User: How does a binder grip a helical surface where a few leucines lie among glutamates, arginines and glutamines? It has to cover the greasy spots while accommodating charges of both signs. My target is the transcription and mRNA export factor ENY2 from Trichinella, and my binder is a nanobody.

Target: MSNRLTDNIEKRLIETGERERLTELLRSLLRSSNWAEKVREECLKIIKRDGIDGITVETVVTEILPTARRLVPESIKRQLLEQLQQFCEEETE

Starting nanobody: QVQLQESGGGLVQAGGSLRLSCAASGNISLGNEAGWYRQAPGKEREFVAAIESNGLLLYADSVKGRFTISRDNAKNTVYLQMNSLKPEDTAVYYCASNFNKYWGQGTQVTVSS

Folding the sequences together gives this model.
Amino acid sequence: MSNRLTDNIEKRLIETGERERLTELLRSLLRSSNWAEKVREECLKIIKRDGIDGITVETVVTEILPTARRLVPESIKRQLLEQLQQFCEEETE
Amino acid sequence: QVQLQESGGGLVQAGGSLRLSCAASGNISLGNEAGWYRQAPGKEREFVAAIESNGLLLYADSVKGRFTISRDNAKNTVYLQMNSLKPEDTAVYYCASNFNKYWGQGTQVTVSS
């Protein structure tokens, strides 16, 4: 899988409106899960560790991103990957 | 051969309502995933609404609370109820299915002030 193939898929996702649909799907699935609550709990740990005076929104976001990605339920990742695979197959047919 | 066919477009005054329909023929099932997209002159196509195989409803922020997507599996038909229409909603509305593999010809919606 080359960067050129990835760039072509991204362009077609934008042009067809599929990226916007998948973004709304992700948001909806995350809202119906406990993801936001778990991320909030991890953010609170950072705030307790560093204190309110020692943080900014940007520093908390930067530190939490890897954890927030790991906290995404695997079922949600799988659903998005399945739809991306279908999109890629439909684009090549 | 037309496999998705939109209907229900037209001219309506701002604040009014329209109901679009999309019927599928052939081997195309709207039960997997189906949605509505729109394209105004000089703009790129944009997502409006979708209904997933499990019944989950998705809406673009610009239409939430005003538009409702629904599906009748027995008729293999998807609907878009559009309420509180604004001039900004003027566009050709397209039905799409199977992760944007199949597209209809579009139906014109024009909202006058």

Model: All structures and outcomes here come from structure prediction rather than measurement, so real binding may differ. Numbering is sequential along each chain, not an antibody scheme.

At the start, target R21 forms salt bridges with binder E33 and E52 and packs against binder F47 and A50. Binder L58 lies on target E24 and L25. In CDR3, F99 rests on target Q83 and Q86, and N100 hydrogen-bonds to target E18. Each step mutates the parent sequence, meaning the best nanobody so far.

User: What does E33Q/L58Y/F99T do, with a mutation in each CDR?

Model: It is predicted to bind worse. It removes a charge paired with target R21, enlarges the side chain over target E24 and L25, and takes a ring away from target Q83 and Q86. No reliable pose emerges, and the three effects cannot be separated.

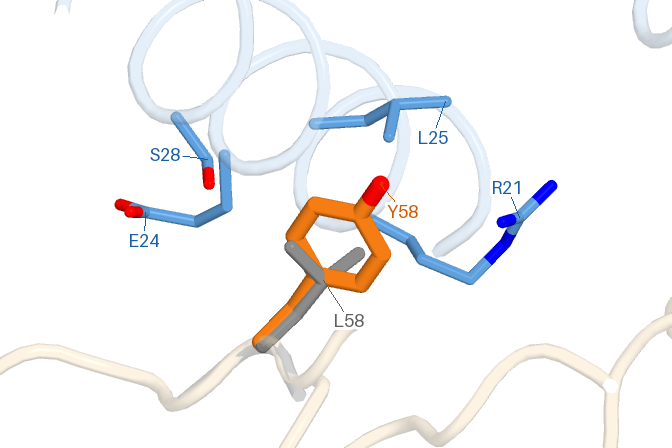
L58Y overlaid on the parent pose near target R21, E24 and L25, with the old side chain gray, the new one orange and target residues blue. Throughout, dashed lines are the polar contacts of just the one model drawn; the text counts only contacts that most of the models share.

User: And L58Y alone, in CDR2?

Model: Predicted affinity falls. Leucine packs against target E24 and L25, whereas the tyrosine variant cannot be placed with confidence. The larger, more rigid side chain may fit poorly in this parent sequence.

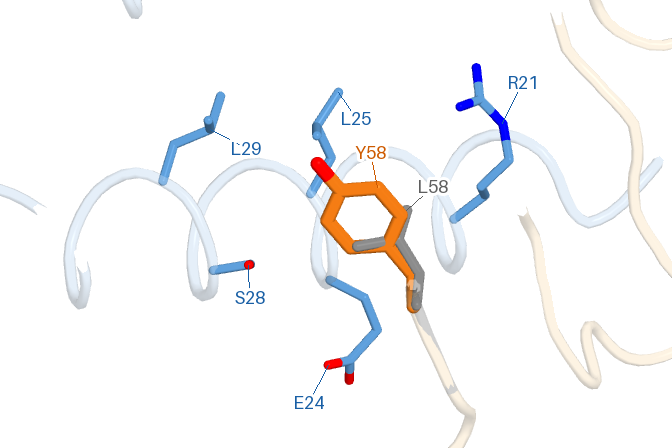
L58Y overlaid on the parent pose, beside target R21, E24, L25 and S28.

User: What about E52H, also in CDR2?

Model: This is predicted to be deleterious. The glutamate pairs with target R21, lies against L25 and hydrogen-bonds to Q83. Histidine's placement is uncertain, but a mostly neutral ring is unlikely to replace that salt bridge.

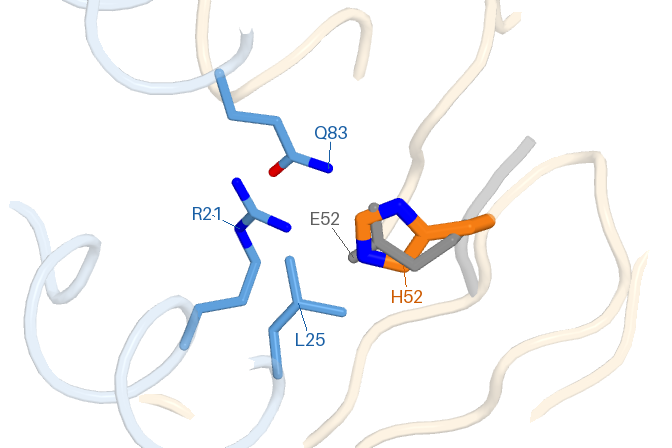
E52H overlaid on the parent pose, with target R21, L25 and Q83.

User: How does E33D/L58V/F99I fare?

Model: It is predicted to bind worse. Charge and hydrophobic character are conserved, but all three side chains shrink. They may fall short of target R21, L25 and Q83, though the pose is too uncertain to confirm it.

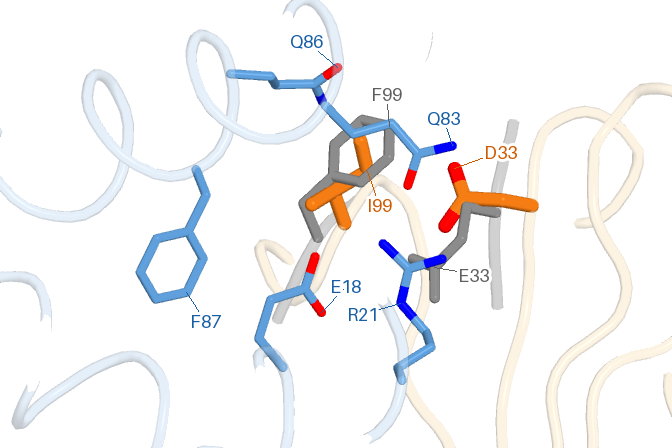
F99I and E33D near target E18, R21, Q83 and Q86.

User: And E33P/E52K/L56M?

Model: Predicted affinity falls, with no dependable pose. Both acidic partners of target R21 disappear, and one becomes a positive charge that could repel it. Binder L56, in CDR2, only grazes target L25, S28 and L29, and methionine's own effect is unknown.

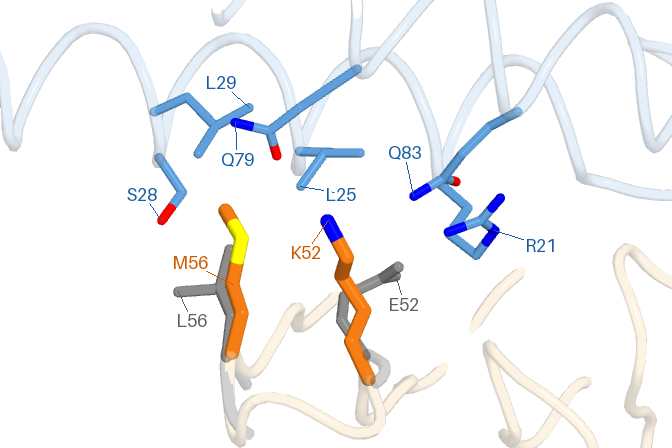
E52K and L56M overlaid on the parent pose, near target R21, L25 and L29.

User: What happens with G31R/E33Q/L58I?

Model: It is predicted to bind better and becomes the parent sequence. In CDR1, position 31 has no lasting target contact before or after, and Q33 gives up the salt bridge, only brushing target R21. I58 keeps the packing on target E24 and L25 and adds R21.

Elsewhere, binder Y37 gains a hydrogen bond to target E18 and binder L56 settles on target L29, while binder A50 leaves R21. Better packing may outweigh the lost charge pair, but no single mutation can take the credit.

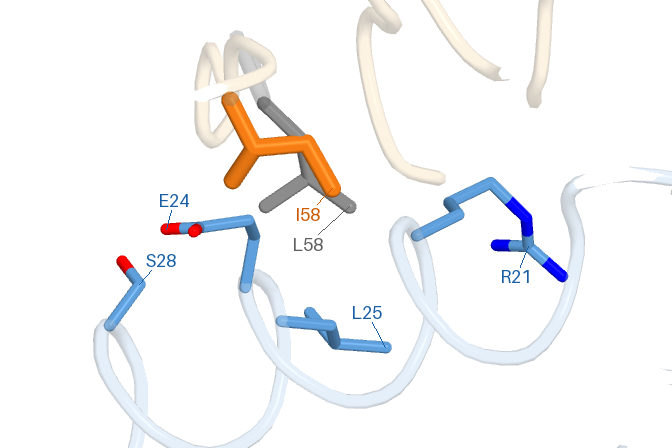
L58I beside target R21, E24, L25 and S28.

User: From there, what does I58Y do?

Model: Predicted affinity falls sharply. Isoleucine fits against target R21, E24 and L25, while tyrosine yields no convincing arrangement. This background also seems to have trouble accommodating the ring.

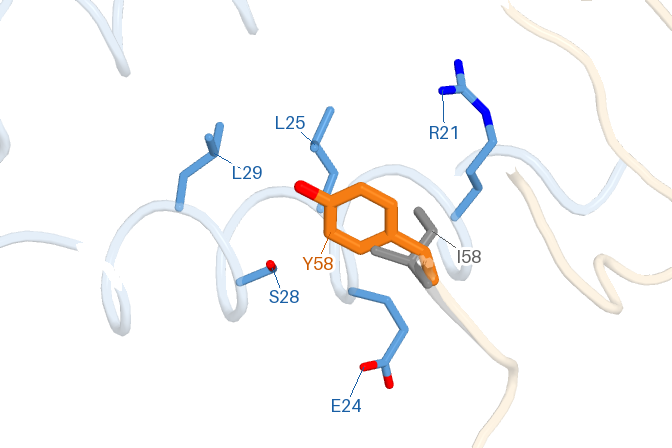
I58Y overlaid on the parent pose, near target R21, E24 and L25.

User: What about E52F/N54Y/N100K?

Model: The set is predicted to be strongly deleterious. It removes the salt bridge to target R21, adds bulk where CDR2 skims target L29 and Q79, and replaces the asparagine bonded to target E18. The lost charge is a plausible cause, but there is no trustworthy pose to check.

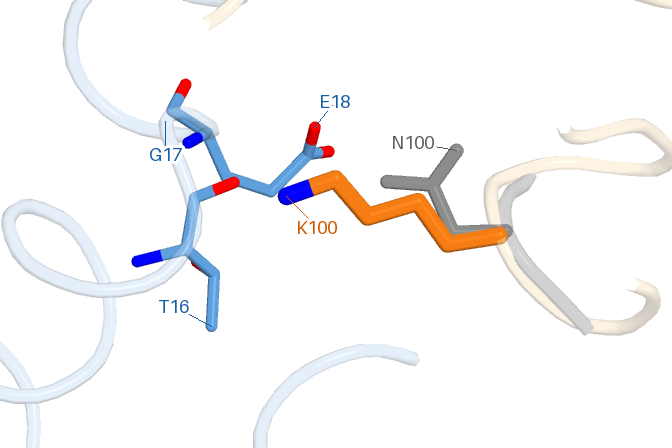
N100K overlaid on the parent pose, with target T16, G17 and E18.

User: And N54S by itself?

Model: It is predicted to bind far worse. N54 makes only glancing contact with target L29 and Q79, and the variant has no settled pose, so the contacts do not explain the loss. Asparagine might support the shape of the CDR2 turn.

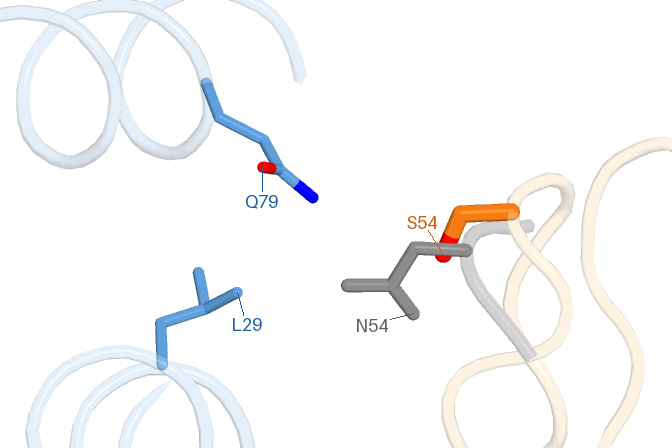
N54S beside target L29 and Q79.

User: How about E52T/L56Y/Y59V, all in CDR2?

Model: Predicted affinity falls steeply. Threonine cannot keep the salt bridge to target R21, and tyrosine replaces a leucine resting on target L29. Binder Y59 hardly reaches target E24. With the new geometry unresolved, any of the three could contribute.

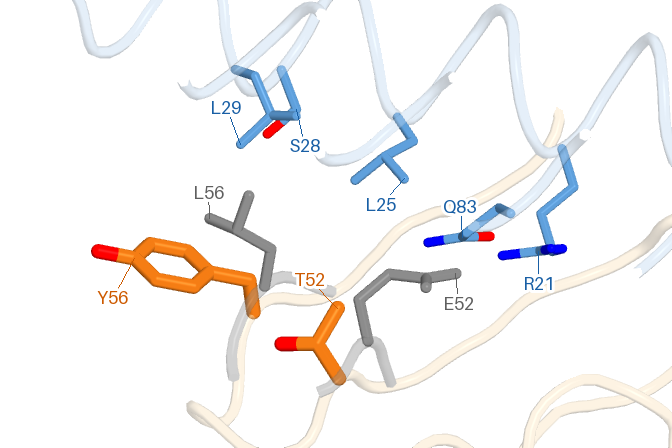
L56Y and E52T overlaid on the parent pose, near target R21, L25 and L29.

User: What does L56P/Y59Q/F99M give?

Model: A variant predicted to bind much worse, with no clear docking position. It replaces the side chains lying on target L29 and Q83, along with the tyrosine near target E24. Proline may also distort the CDR2 backbone, though this step does not isolate it.

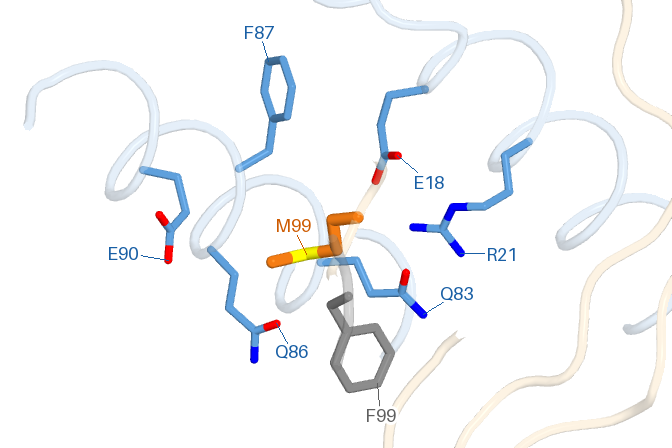
F99M among target E18, R21, Q83, Q86 and F87.

User: And E52K alone?

Model: This is predicted to be strongly deleterious. The parent's glutamate lies on target L25 and pairs with R21. Lysine's position is unresolved, but it would presumably turn that attraction into repulsion. Together with E52H, this suggests that the negative charge matters.

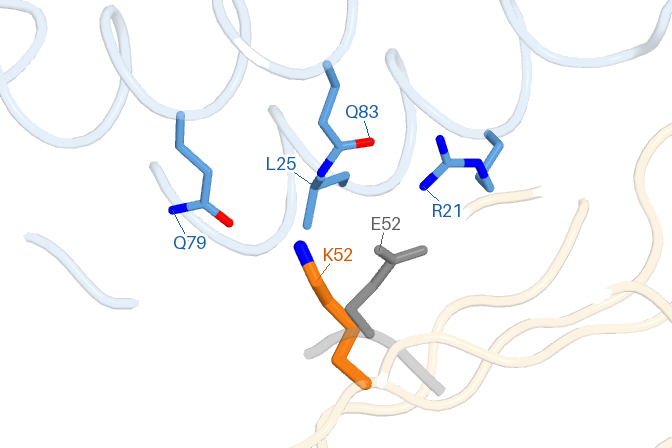
E52K overlaid on the parent pose, with target R21, L25, Q79 and Q83.

User: What about F99T alone, in CDR3?

Model: Predicted affinity rises, and T99 is carried forward. Phenylalanine packs against target Q83, whereas threonine has no persistent contact, and binder N100 also loses its hydrogen bond to target E18. Those losses do not explain the gain; perhaps threonine lets the loop sit more comfortably. The same mutation belongs to the unfavorable first step, so a combination's outcome need not apply to each member.

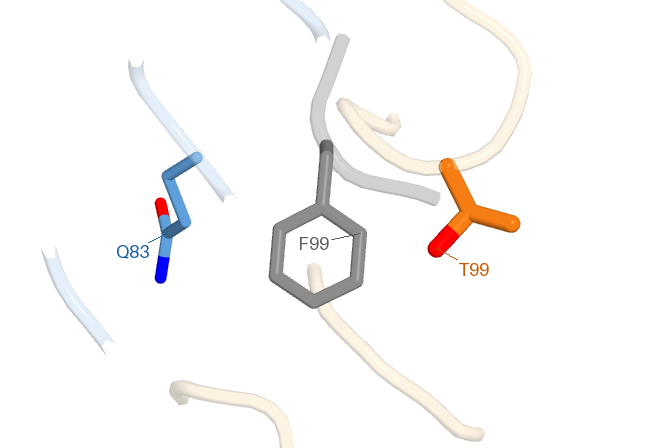
F99T beside target Q83.

User: With T99 in place, what does I58Y do?

Model: It is predicted to bind far worse. Isoleucine here covers target E24 and L25, and the tyrosine variant has no reliable placement. T99 is evidently not enough to make the ring acceptable.

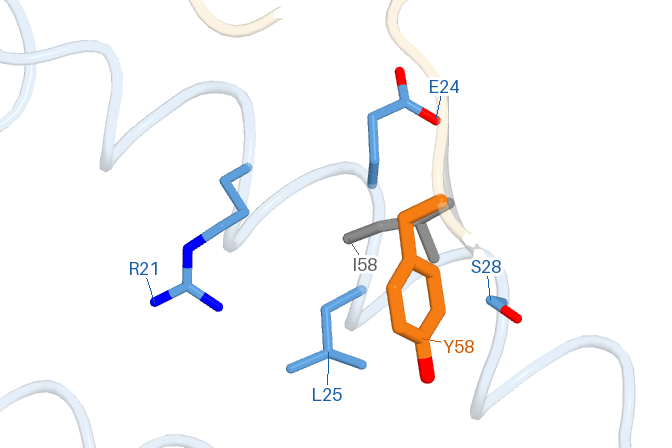
I58Y overlaid on the parent pose, by target R21, E24, L25 and S28.

User: And N100R, in CDR3?

Model: It is predicted to be beneficial and joins the parent sequence. N100 has no stable partner at this point, whereas arginine packs against target E18, forms a salt bridge with it and makes a backbone hydrogen bond to target E90. Its length and charge appear to suit this acidic spot, despite the like charge of target R21 nearby.

Other links appear too. Binder R45 bonds backbone to backbone with target E15, binder N98 gains a backbone hydrogen bond to target Q86, and binder K101 pairs with target E93.

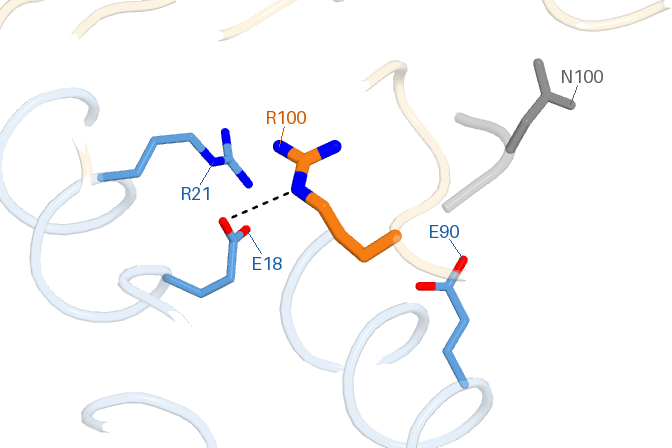
N100R near target E18, R21 and E90, with the old binder overlaid on the new pose.

User: What happens with I58Y/N98S?

Model: Predicted affinity rises, and both mutations are kept. Like isoleucine, Y58 covers target E24 and L25, but it also packs against R21 and hydrogen-bonds to it. In CDR3, S98 retains the backbone hydrogen bond to target Q86. Binder Q33 and E52 both gain hydrogen bonds to target Q83, while binder Y37 loses its packing on target G17.

Tyrosine at 58 is unfavorable in the earlier backgrounds, so context seems decisive. R100, S98 or both may position the binder so that the ring fits, but this step cannot distinguish them.

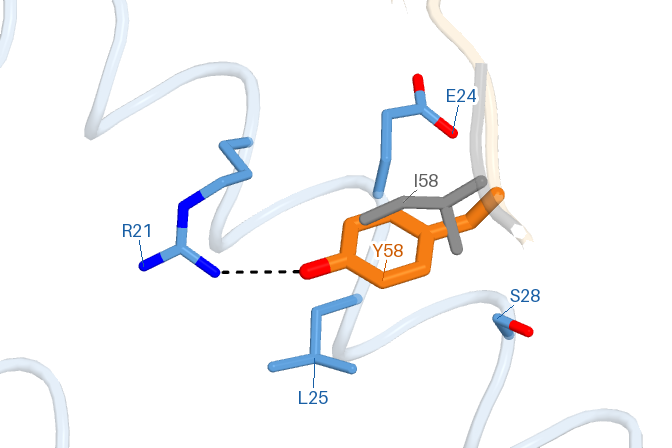
I58Y beside target R21, E24, L25 and S28.

User: How does E52T/T99N fare?

Model: It is predicted to bind far worse, and its pose is uncertain. In the parent sequence, E52 engages target R21, L25 and Q83, and T99 now hydrogen-bonds to target E90. Losing the glutamate fits the earlier pattern, although T99N may contribute.

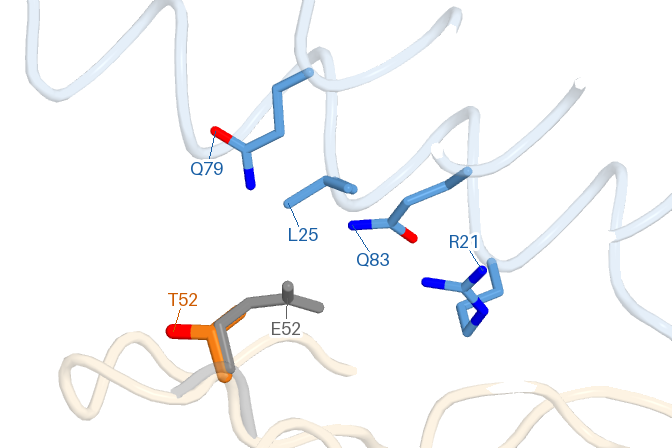
E52T overlaid on the parent pose, near target R21, L25 and Q83.

User: And L56E/Y58F/Y59F?

Model: This combination is predicted to be strongly deleterious. Glutamate brings a charge to where leucine lies on target S28 and L29, and F58 lacks the hydroxyl for bonding to target R21. Binder Y59 only skims target E24. The first two mutations are plausible causes, but neither is isolated and no credible pose shows their effects.

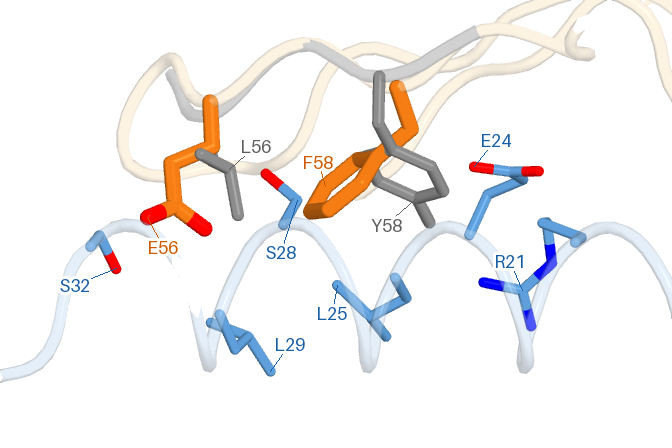
Y58F and L56E overlaid on the parent pose, near target R21, E24, L25, S28 and L29.

User: Which design comes out best overall?

Model: The one from the I58Y/N98S step. It carries G31R/E33Q/L58Y/N98S/F99T/N100R relative to the starting nanobody, is predicted to bind far better than it, and has a confidently modelled interface.

Its sequence: QVQLQESGGGLVQAGGSLRLSCAASGNISLRNQAGWYRQAPGKEREFVAAIESNGLLYYADSVKGRFTISRDNAKNTVYLQMNSLKPEDTAVYYCASSTRKYWGQGTQVTVSS

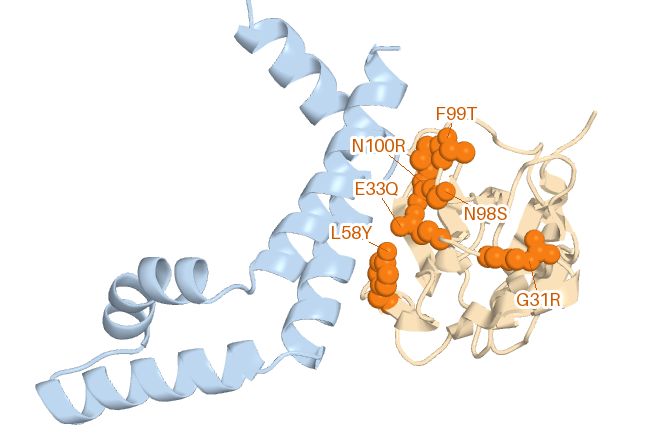
The final complex, with the target pale blue, the binder pale orange and side chains that differ from the start as orange spheres.

User: So what does this target want from a binder?

Model: The predictions favor surrounding target R21 with complementary chemistry: glutamate at binder position 52 for the salt bridge, framework F47 for packing, and a side chain at 58 that also covers target E24 and L25. Isoleucine serves there in earlier backgrounds, while tyrosine adds a hydrogen bond but is favored only alongside S98 and R100. Binder L56 extends the packing to target S28 and L29.

In CDR3, they favor threonine over phenylalanine at 99, and a long, positive side chain at 100 to reach target E18. Polar contacts complete the modelled interface, with binder Q33 bonding to target Q83, Y37 to target E18, and D61 and K64 pairing with target R27 and E24.

They argue against removing or reversing the charge at binder position 52, and against serine in place of N54 despite its slight contact. Replacing L56 or Y59 also looks risky, although that evidence comes only from combined mutations.